Designing a nanobody against a bacterial ABM domain

A helical protein surface poses an awkward chemical problem. Its backbone is largely occupied with its own hydrogen bonds, so a binder has to work mostly with side chains, covering the greasy ones without leaving polar or charged neighbors stranded away from water. The surface in question here belonged to an ABM domain-containing protein from an Alphaproteobacteria bacterium, and the binder was a nanobody (VHH) of 119 residues. All structures and binding changes described here were predicted by computation, not observed in an experiment.

Target sequence: MYQVTITNTFPSDSDCDMFIMVLQQQWPNFINRLPEARMDIFRSEKDQNVMQASWTFQSKEQAAEMQAIADHIILPYRKKLMPKVVRFEGEFVATVSESEN

Starting nanobody: EVQLQESGGGLVQAGGSLRLSCAASGRTDDTILMGWFRQAPGKEREFVAEIFLEGGLTYYADSVKGRFTISRDNAKNTVYLQMNSLKPEDTAVYYCAAYDVYRGGYSYWGQGTQVTVSS

Predicted starting complex, target first:
Amino acid sequence: MYQVTITNTFPSDSDCDMFIMVLQQQWPNFINRLPEARMDIFRSEKDQNVMQASWTFQSKEQAAEMQAIADHIILPYRKKLMPKVVRFEGEFVATVSESEN
Amino acid sequence: EVQLQESGGGLVQAGGSLRLSCAASGRTDDTILMGWFRQAPGKEREFVAEIFLEGGLTYYADSVKGRFTISRDNAKNTVYLQMNSLKPEDTAVYYCAAYDVYRGGYSYWGQGTQVTVSS
């Protein structure tokens, strides 16, 4: 299991609205090329011009496939909206859950 | 506006091969991928294969993997579907389609070409 989180800070709240709409418009047409991959979209509670796309993949290779698709369907909008981007990638290490006693 | 023209359909025996072509013309600047869909009588149109016009990344429906190959001519706005090991179940009208990045979907369609696979 491999995670990619992409935090975008846009020049305005409405640019952030637009980008969130684009993700919801574009990705349903392609996400089935990424078996068992999942994208969750979050908006910053504090700053309405900030959002995060949180991806969970089966593997690092699947994350690379996602990026190849995104270079076609998302990158044109990034060039228009010009967000500042912070990216995190990592392999799964562990789940912490409640244990008895 | 993008215009799509299919060719190469016809009648072929089961186990045979056929190659479809789709030429794209007009304003293709925003076209990021082209694909093939098919529709058998009484069924919904279904995805067959697609190719990204830059980088050549391809995807196939499970029902055609290993038998069909999508490709493109780098010098022309033409994509091909090589269909091998054809089965009667592949009988359908095959449509070429072009995906416009800003419309967010397959927005342009050809008129279709009939493929008939006989036993």
């Amino acid at each position: 299991m491999y995670q990619v989180t992409i935090t975008n800070t846009f020049p305005s709240d409405s640019d952030c609205d637009m980008f969130i709409m684009v993700l919801q418009q574009q990705w349903p047409n392609f996400i089935n090329r990424l078996p068992e991959a999942r994208m969750d979209i979050f908006r910053s509670e504090k700053d309405q011009n900030v959002m995060q796309a949180s991806w969970t993949f089966q593997s690092k290779e699947q994350a690379a496939e996602m990026q190849a698709i995104a270079d076609h369907i998302i990158l044109p909008y990034r060039k228009k909206l010009m967000p500042k981007v912070v990216r995190f990638e990592g392999e799964f290490v562990a789940t912490v859950s409640e244990s008895e006693n | 506006e993008v215009q799509l023209q299919e060719s190469g359909g016809g009648l072929v025996q089961a186990g045979g091969s056929l190659r479809l072509s789709c030429a794209a013309s007009g304003r293709t600047d925003d076209t990021i991928l082209m694909g093939w869909f098919r529709q058998a009588p009484g069924k919904e149109r279904e995805f067959v294969a697609e190719i990204f016009l830059e980088g050549g990344l391809t995807y196939y429906a499970d029902s055609v993997k290993g038998r069909f190959t999508i490709s493109r001519d780098n010098a022309k706005n033409t994509v091909y579907l090589q269909m091998n090991s054809l089965k009667p179940e592949d009988t359908a009208v095959y449509y070429c389609a072009a995906y416009d990045v800003y419309r967010g979907g397959y927005s342009y369609w050809g008129q279709g070409t009939q493929v008939t696979v006989s036993s």

Residues are numbered sequentially along each chain, not by an antibody numbering scheme. The starting nanobody could not be placed on the target with confidence. Each design was made by editing the best design so far and was then compared with it.

1. When L57F+R103N was made, binding to the target was predicted to be poorer. The binder gained an aromatic ring in place of a leucine in CDR2 and traded a long cationic side chain for a short amide in CDR3. Neither parent nor variant had a reliable pose, so no contact explained the decline, and it could not be assigned to either edit. The starting sequence was kept.

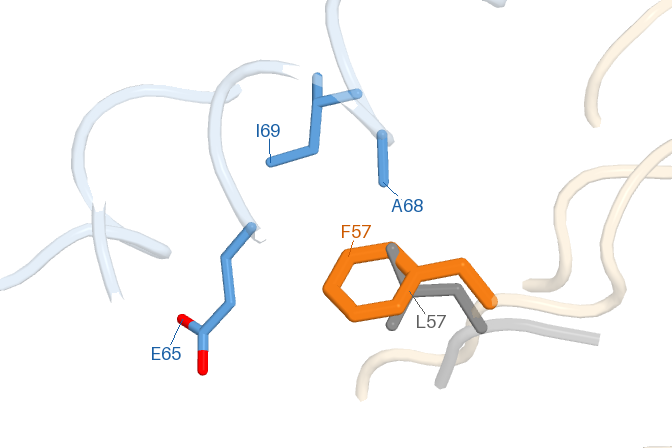
The L57F edit near target Glu65, Ala68 and Ile69, with the old side chain in gray, the new one in orange and the target's residues in blue. Each close-up shows one of several predicted models, with close polar atoms joined by dashes; the text follows the consensus of the predictions, so the two can differ.

2. Introduced into the binder, F52W+Y102V gave a predicted affinity that was compromised. One edit enlarged an aromatic side chain in CDR2, while the other replaced one in CDR3 with a small branched group. The binding geometry remained uncertain, leaving no way to tell whether added bulk or lost aromatic surface was responsible. The pair was dropped.

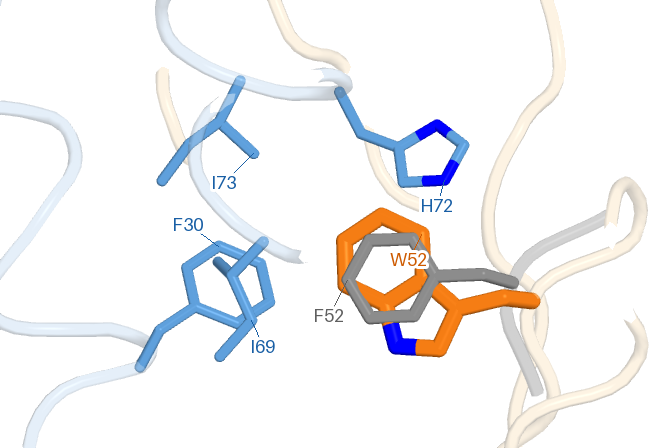
The F52W edit with target Phe30, Ile69, His72 and Ile73.

3. With G104D in place, the target was predicted to be engaged worse than by the starting nanobody. An aspartate adds negative charge to CDR3 and removes some of the backbone freedom that glycine allows. Either could have been costly, but there was no dependable complex in which to check. Gly104 stayed.

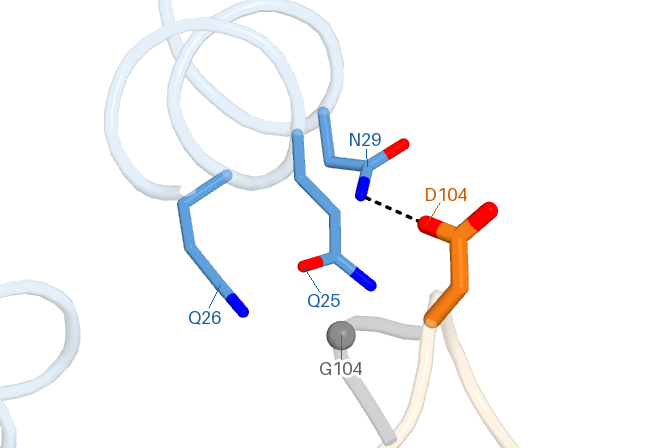
The G104D edit with target Gln25, Gln26 and Asn29.

4. Relative to the starting nanobody, R103Y seemed in the model to disfavor complex formation. This CDR3 position had now lost its positive charge in two designs, and both had fared worse, although only this one tested it alone. With the pose still unresolved, no target partner could be named for the arginine, which was retained.

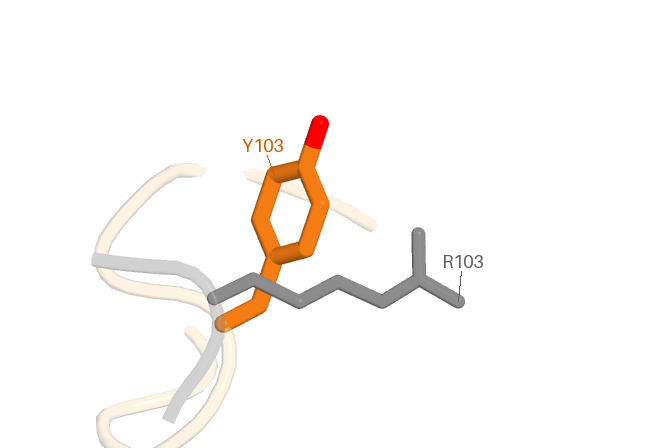
The R103Y edit, with no target residue near enough to be drawn.

5. When F52I was made on its own, binding was again expected to be poorer. Isoleucine kept this CDR2 position hydrophobic but replaced a flat ring with a smaller, branched shape. That suggested hydrophobicity alone was not enough here, though there were still no trustworthy contacts to support the idea. Phe52 stayed.

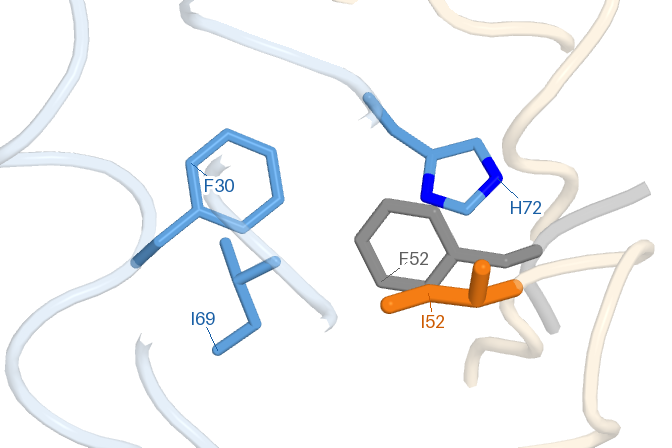
The F52I edit with target Phe30, Ile69 and His72.

6. Introduced into the binder, I32V gave an improved predicted affinity. Removing a single methyl group from CDR1 was enough for the model to settle on a pose, in which Val32 just grazed target His72. So light a contact hardly accounted for the gain, and the shorter side chain may instead have let the surrounding loops seat properly. The nanobody now lay across a helical patch, with CDR2 toward target Ile69 and His72, and CDR3 toward Gln26, Asn29 and Tyr77. This became the best design so far.

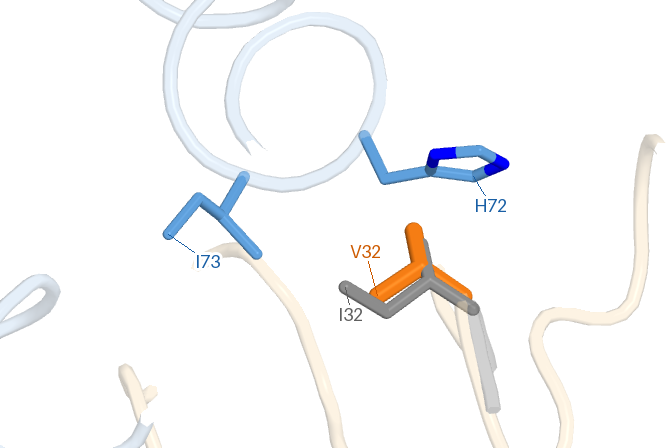
The I32V edit with target His72 and Ile73.

7. With F52M+Y59F in place, the target was predicted to be engaged far worse than by the best design so far. In the parent's CDR2, Phe52 had rested against target Phe30, Ile69 and His72. Tyr59 had lain against target Arg33, Glu65 and Ile69 and was hydrogen-bonded to Glu65. The edits replaced the first ring with a flexible thioether and stripped the hydroxyl from the second, and the pose was no longer credible. Either change could have done the damage, and neither was carried forward.

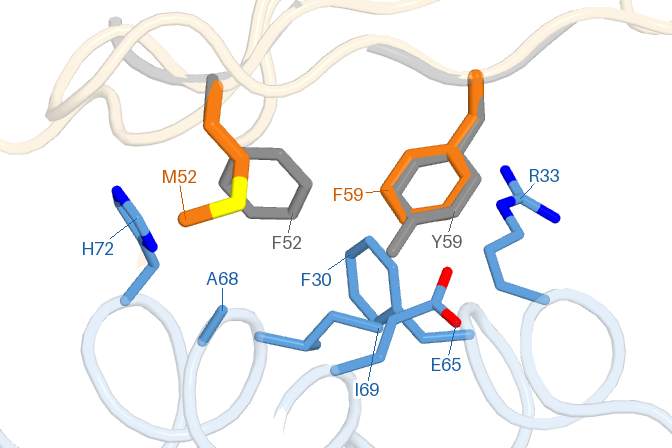
The F52M+Y59F variant laid onto the earlier design's pose, with target Phe30, Arg33, Glu65, Ile69 and His72.

8. Relative to the best design so far, Y99N appeared in the model to disfavor complex formation strongly. Tyr99 in CDR3 had been doing two jobs, hydrogen-bonding to target Gln26 and Asn29 while packing against Asn29 and Phe30. Asparagine can make hydrogen bonds, but it probably lacked both the reach and the broad face needed here. The variant had no dependable pose and was discarded.

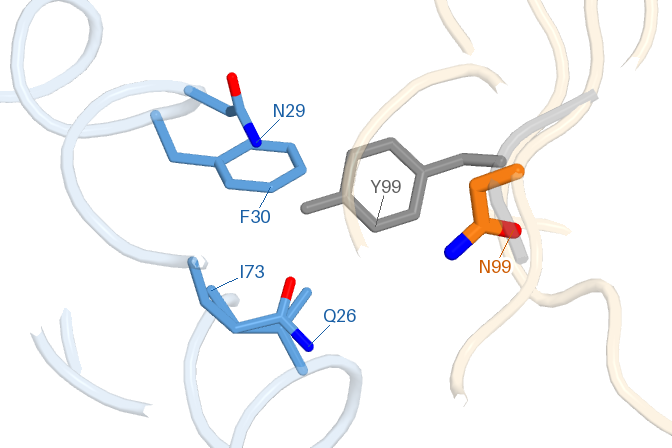
The Y99N variant superposed on the earlier design's pose, with target Gln26, Asn29, Phe30 and Ile73.

9. When Y99R was made, binding was likewise predicted to be much poorer, and the placement on the target again became uncertain. Arginine has ample reach and can donate hydrogen bonds, but it would bring a flexible, charged group to neutral amides and a phenyl ring. Taken with the asparagine result, this suggested that the site needed tyrosine's rigid aromatic shape and that polarity alone would not do. Tyr99 was kept.

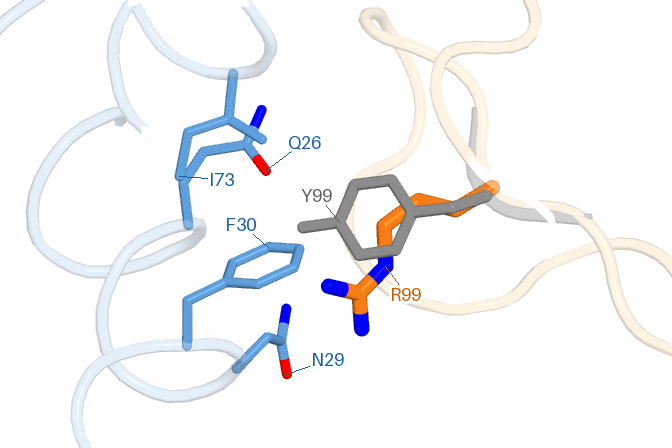
The Y99R variant laid onto the earlier design's pose, with target Gln26, Asn29, Phe30 and Ile73.

10. Introduced together, E54S+G104A gave a predicted affinity that was improved. In CDR2, Ser54 kept the backbone hydrogen bond that Glu54 had made to target His72, while shedding a negative charge. In CDR3, Ala104 kept glycine's backbone hydrogen bond to target Asn29 and added packing against Gln25 and Gln26. A methyl group may have suited this close approach where the charged aspartate tried earlier had not. The new packing was an appealing explanation, but neither edit was tested alone, and both went into the new best design.

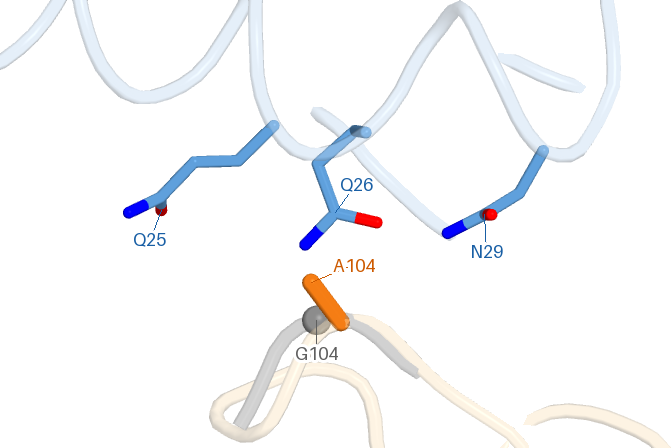
The G104A edit with target Gln25, Gln26 and Asn29.

11. With S54P+V101Y in place, predicted engagement of the target was far worse than for the best design so far. Both positions had made backbone hydrogen bonds, Ser54 to target His72 and Val101 in CDR3 to target Gln26 and Tyr77, and the valine had also packed against Ile73. Proline restricts the backbone and has no amide hydrogen, while tyrosine could have been too large for the valine's niche. No reliable pose survived to distinguish these possibilities, and the pair was dropped.

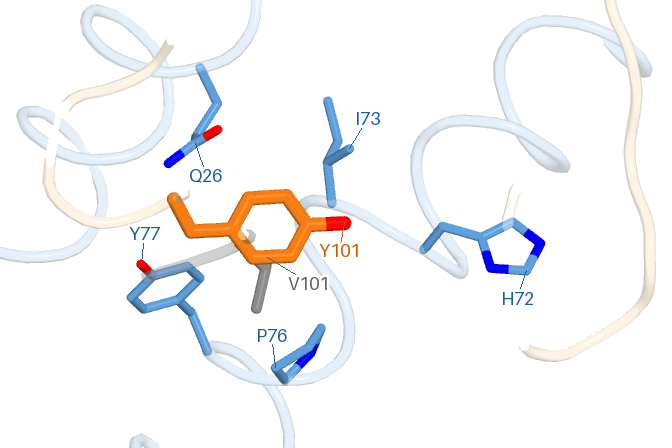
The V101Y edit with target Gln26, His72, Ile73, Pro76 and Tyr77.

12. Relative to the best design so far, F52S was computed to disfavor complex formation heavily. A small polar serine could hardly cover target Phe30, Ile69 and His72 as the phenyl ring had, and the model lost its hold on the pose. Isoleucine had also fared worse alone, as had tryptophan and methionine in paired edits. The simplest inference was that this patch suited the particular size and flatness of phenylalanine, which was retained.

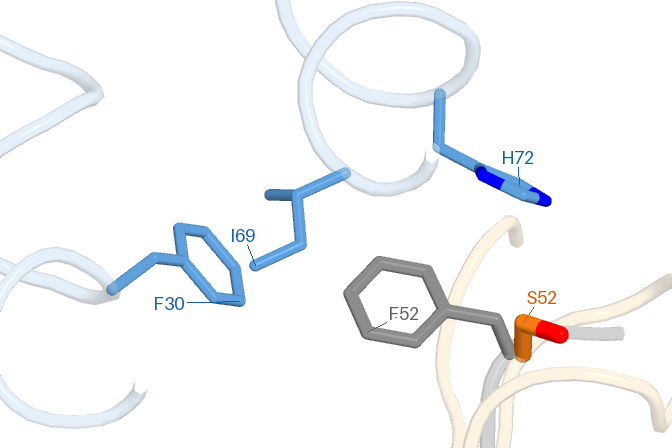
The F52S variant superposed on the earlier design's pose, with target Phe30, Ile69 and His72.

13. When T31I was made, binding to the target was predicted to be better. Neither threonine nor isoleucine at this CDR1 position made a persistent contact with the target, so the interface offered no direct explanation. The larger, nonpolar side chain may have influenced how the loop presented neighboring Val32 and Leu33, but that was conjecture. The edit joined the best design so far.

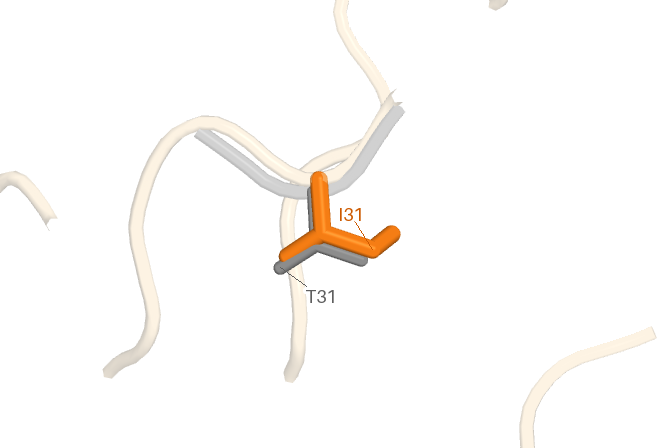
The T31I edit, with no target residue within drawing range.

14. Introduced into the binder, Y99F+G105D gave a predicted affinity that was badly compromised. Phe99 still packed against target Asn29 and Phe30, but without the hydroxyl, the hydrogen bonds to Gln26 and Asn29 were gone. Further along CDR3, Gly105 had only brushed Asn29, and Asp105 found no lasting partner. The result was consistent with position 99 needing both ring and hydroxyl, although the aspartate may have contributed to the loss. Neither edit was kept.

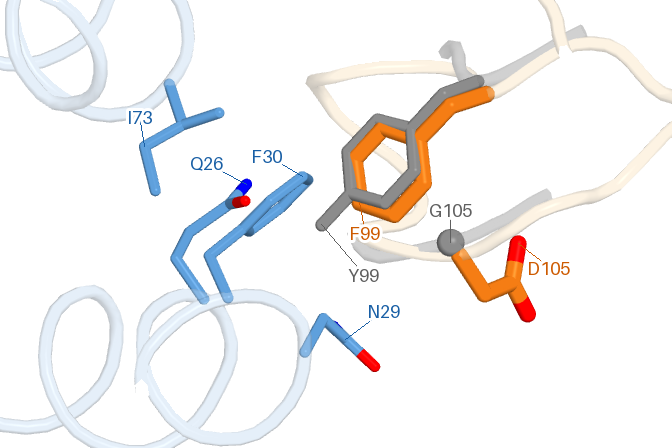
The Y99F+G105D edits with target Gln26, Asn29, Phe30 and Ile73.

15. With Y59R in place, the target was predicted to be engaged far worse than by the best design so far. Arg59 still lay against target Arg33, but this now put two positive charges close together, and the tyrosine's packing on Glu65 and Ile69 and its hydrogen bond to Glu65 disappeared. No salt bridge to that glutamate formed in return. The disturbance spread, with binder Val32 and Ser54 losing their packing on target His72 and framework Phe47 losing its own on Arg33. Repulsion and lost contacts together had probably shifted the nanobody. Tyr59 stayed.

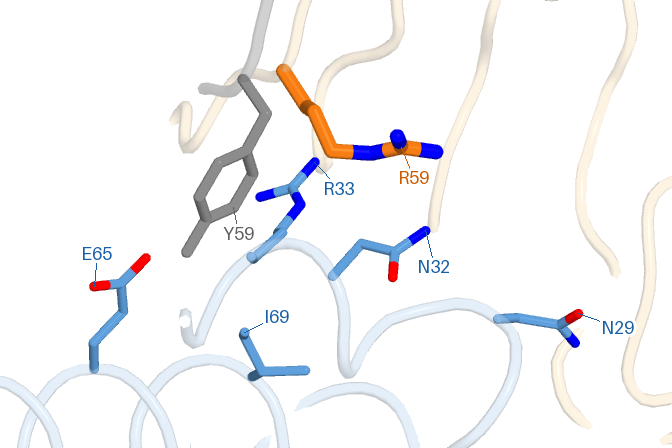
The Y59R edit with target Asn29, Asn32, Arg33, Glu65 and Ile69.

16. Relative to the best design so far, V32I seemed in the model to disfavor complex formation. Val32 by this stage packed against target His72, and the restored isoleucine reached Ile73 as well, but binder Ser54 lost its packing on His72. The extra methyl group apparently gained a local contact at the expense of the fit nearby. This agreed with the earlier benefit of shortening the side chain, and valine was kept.

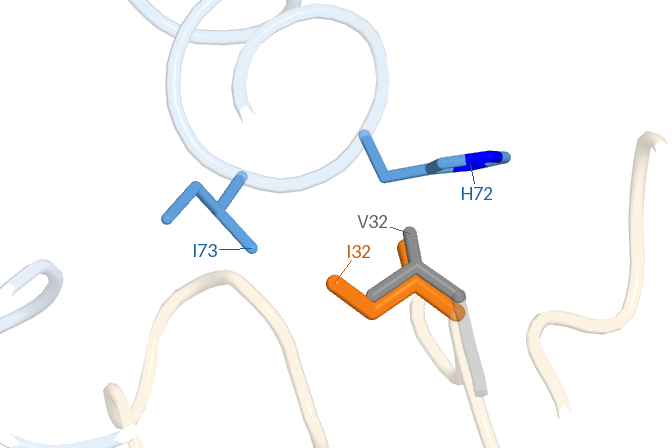
The V32I edit with target His72 and Ile73.

The best design overall was design 13, carrying T31I+I32V+E54S+G104A. It had a confidently modelled interface and was predicted to bind far better than the starting nanobody.

Final nanobody: EVQLQESGGGLVQAGGSLRLSCAASGRTDDIVLMGWFRQAPGKEREFVAEIFLSGGLTYYADSVKGRFTISRDNAKNTVYLQMNSLKPEDTAVYYCAAYDVYRAGYSYWGQGTQVTVSS

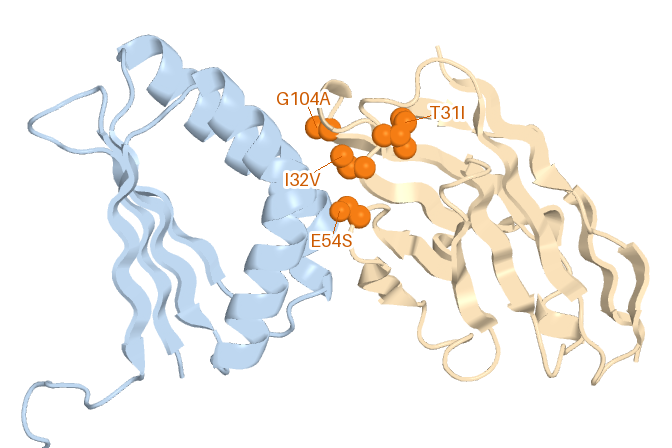
The whole final complex, with the target in pale blue, the binder in pale orange and the side chains that differ from the start as orange spheres.

For this target, the predictions favored aromatic side chains at the center of the interface. Binder Phe52 covered target Phe30, Ile69 and His72, while Tyr59 and Tyr99 combined ring packing with hydrogen bonds, Tyr59 to Glu65 and Tyr99 to Gln26 and Asn29. Around the rim, compact residues were favored: Val32 and Ser54 against target His72, and Ala104 against Gln25. Binder positions 54, 101 and 104 also supplied backbone hydrogen bonds, and Ile31 was preferred without any steady contact.

Other supporting contacts were never tested by a single edit. Binder Leu33 packed on target Phe30, Val101 on Ile73 and Pro76, and Tyr102 on Pro76, Tyr77 and Lys80. Target Arg33 was met by a salt bridge from Glu50 and by the ring of Phe47.

The predictions argued against replacing the aromatics at 52, 59 and 99, placing positive charge beside target Arg33, lengthening Val32 or putting aspartate at 104. With less certainty, because these edits came in pairs, they also disfavored proline at 54, a bulky residue at 101 and aspartate at 105.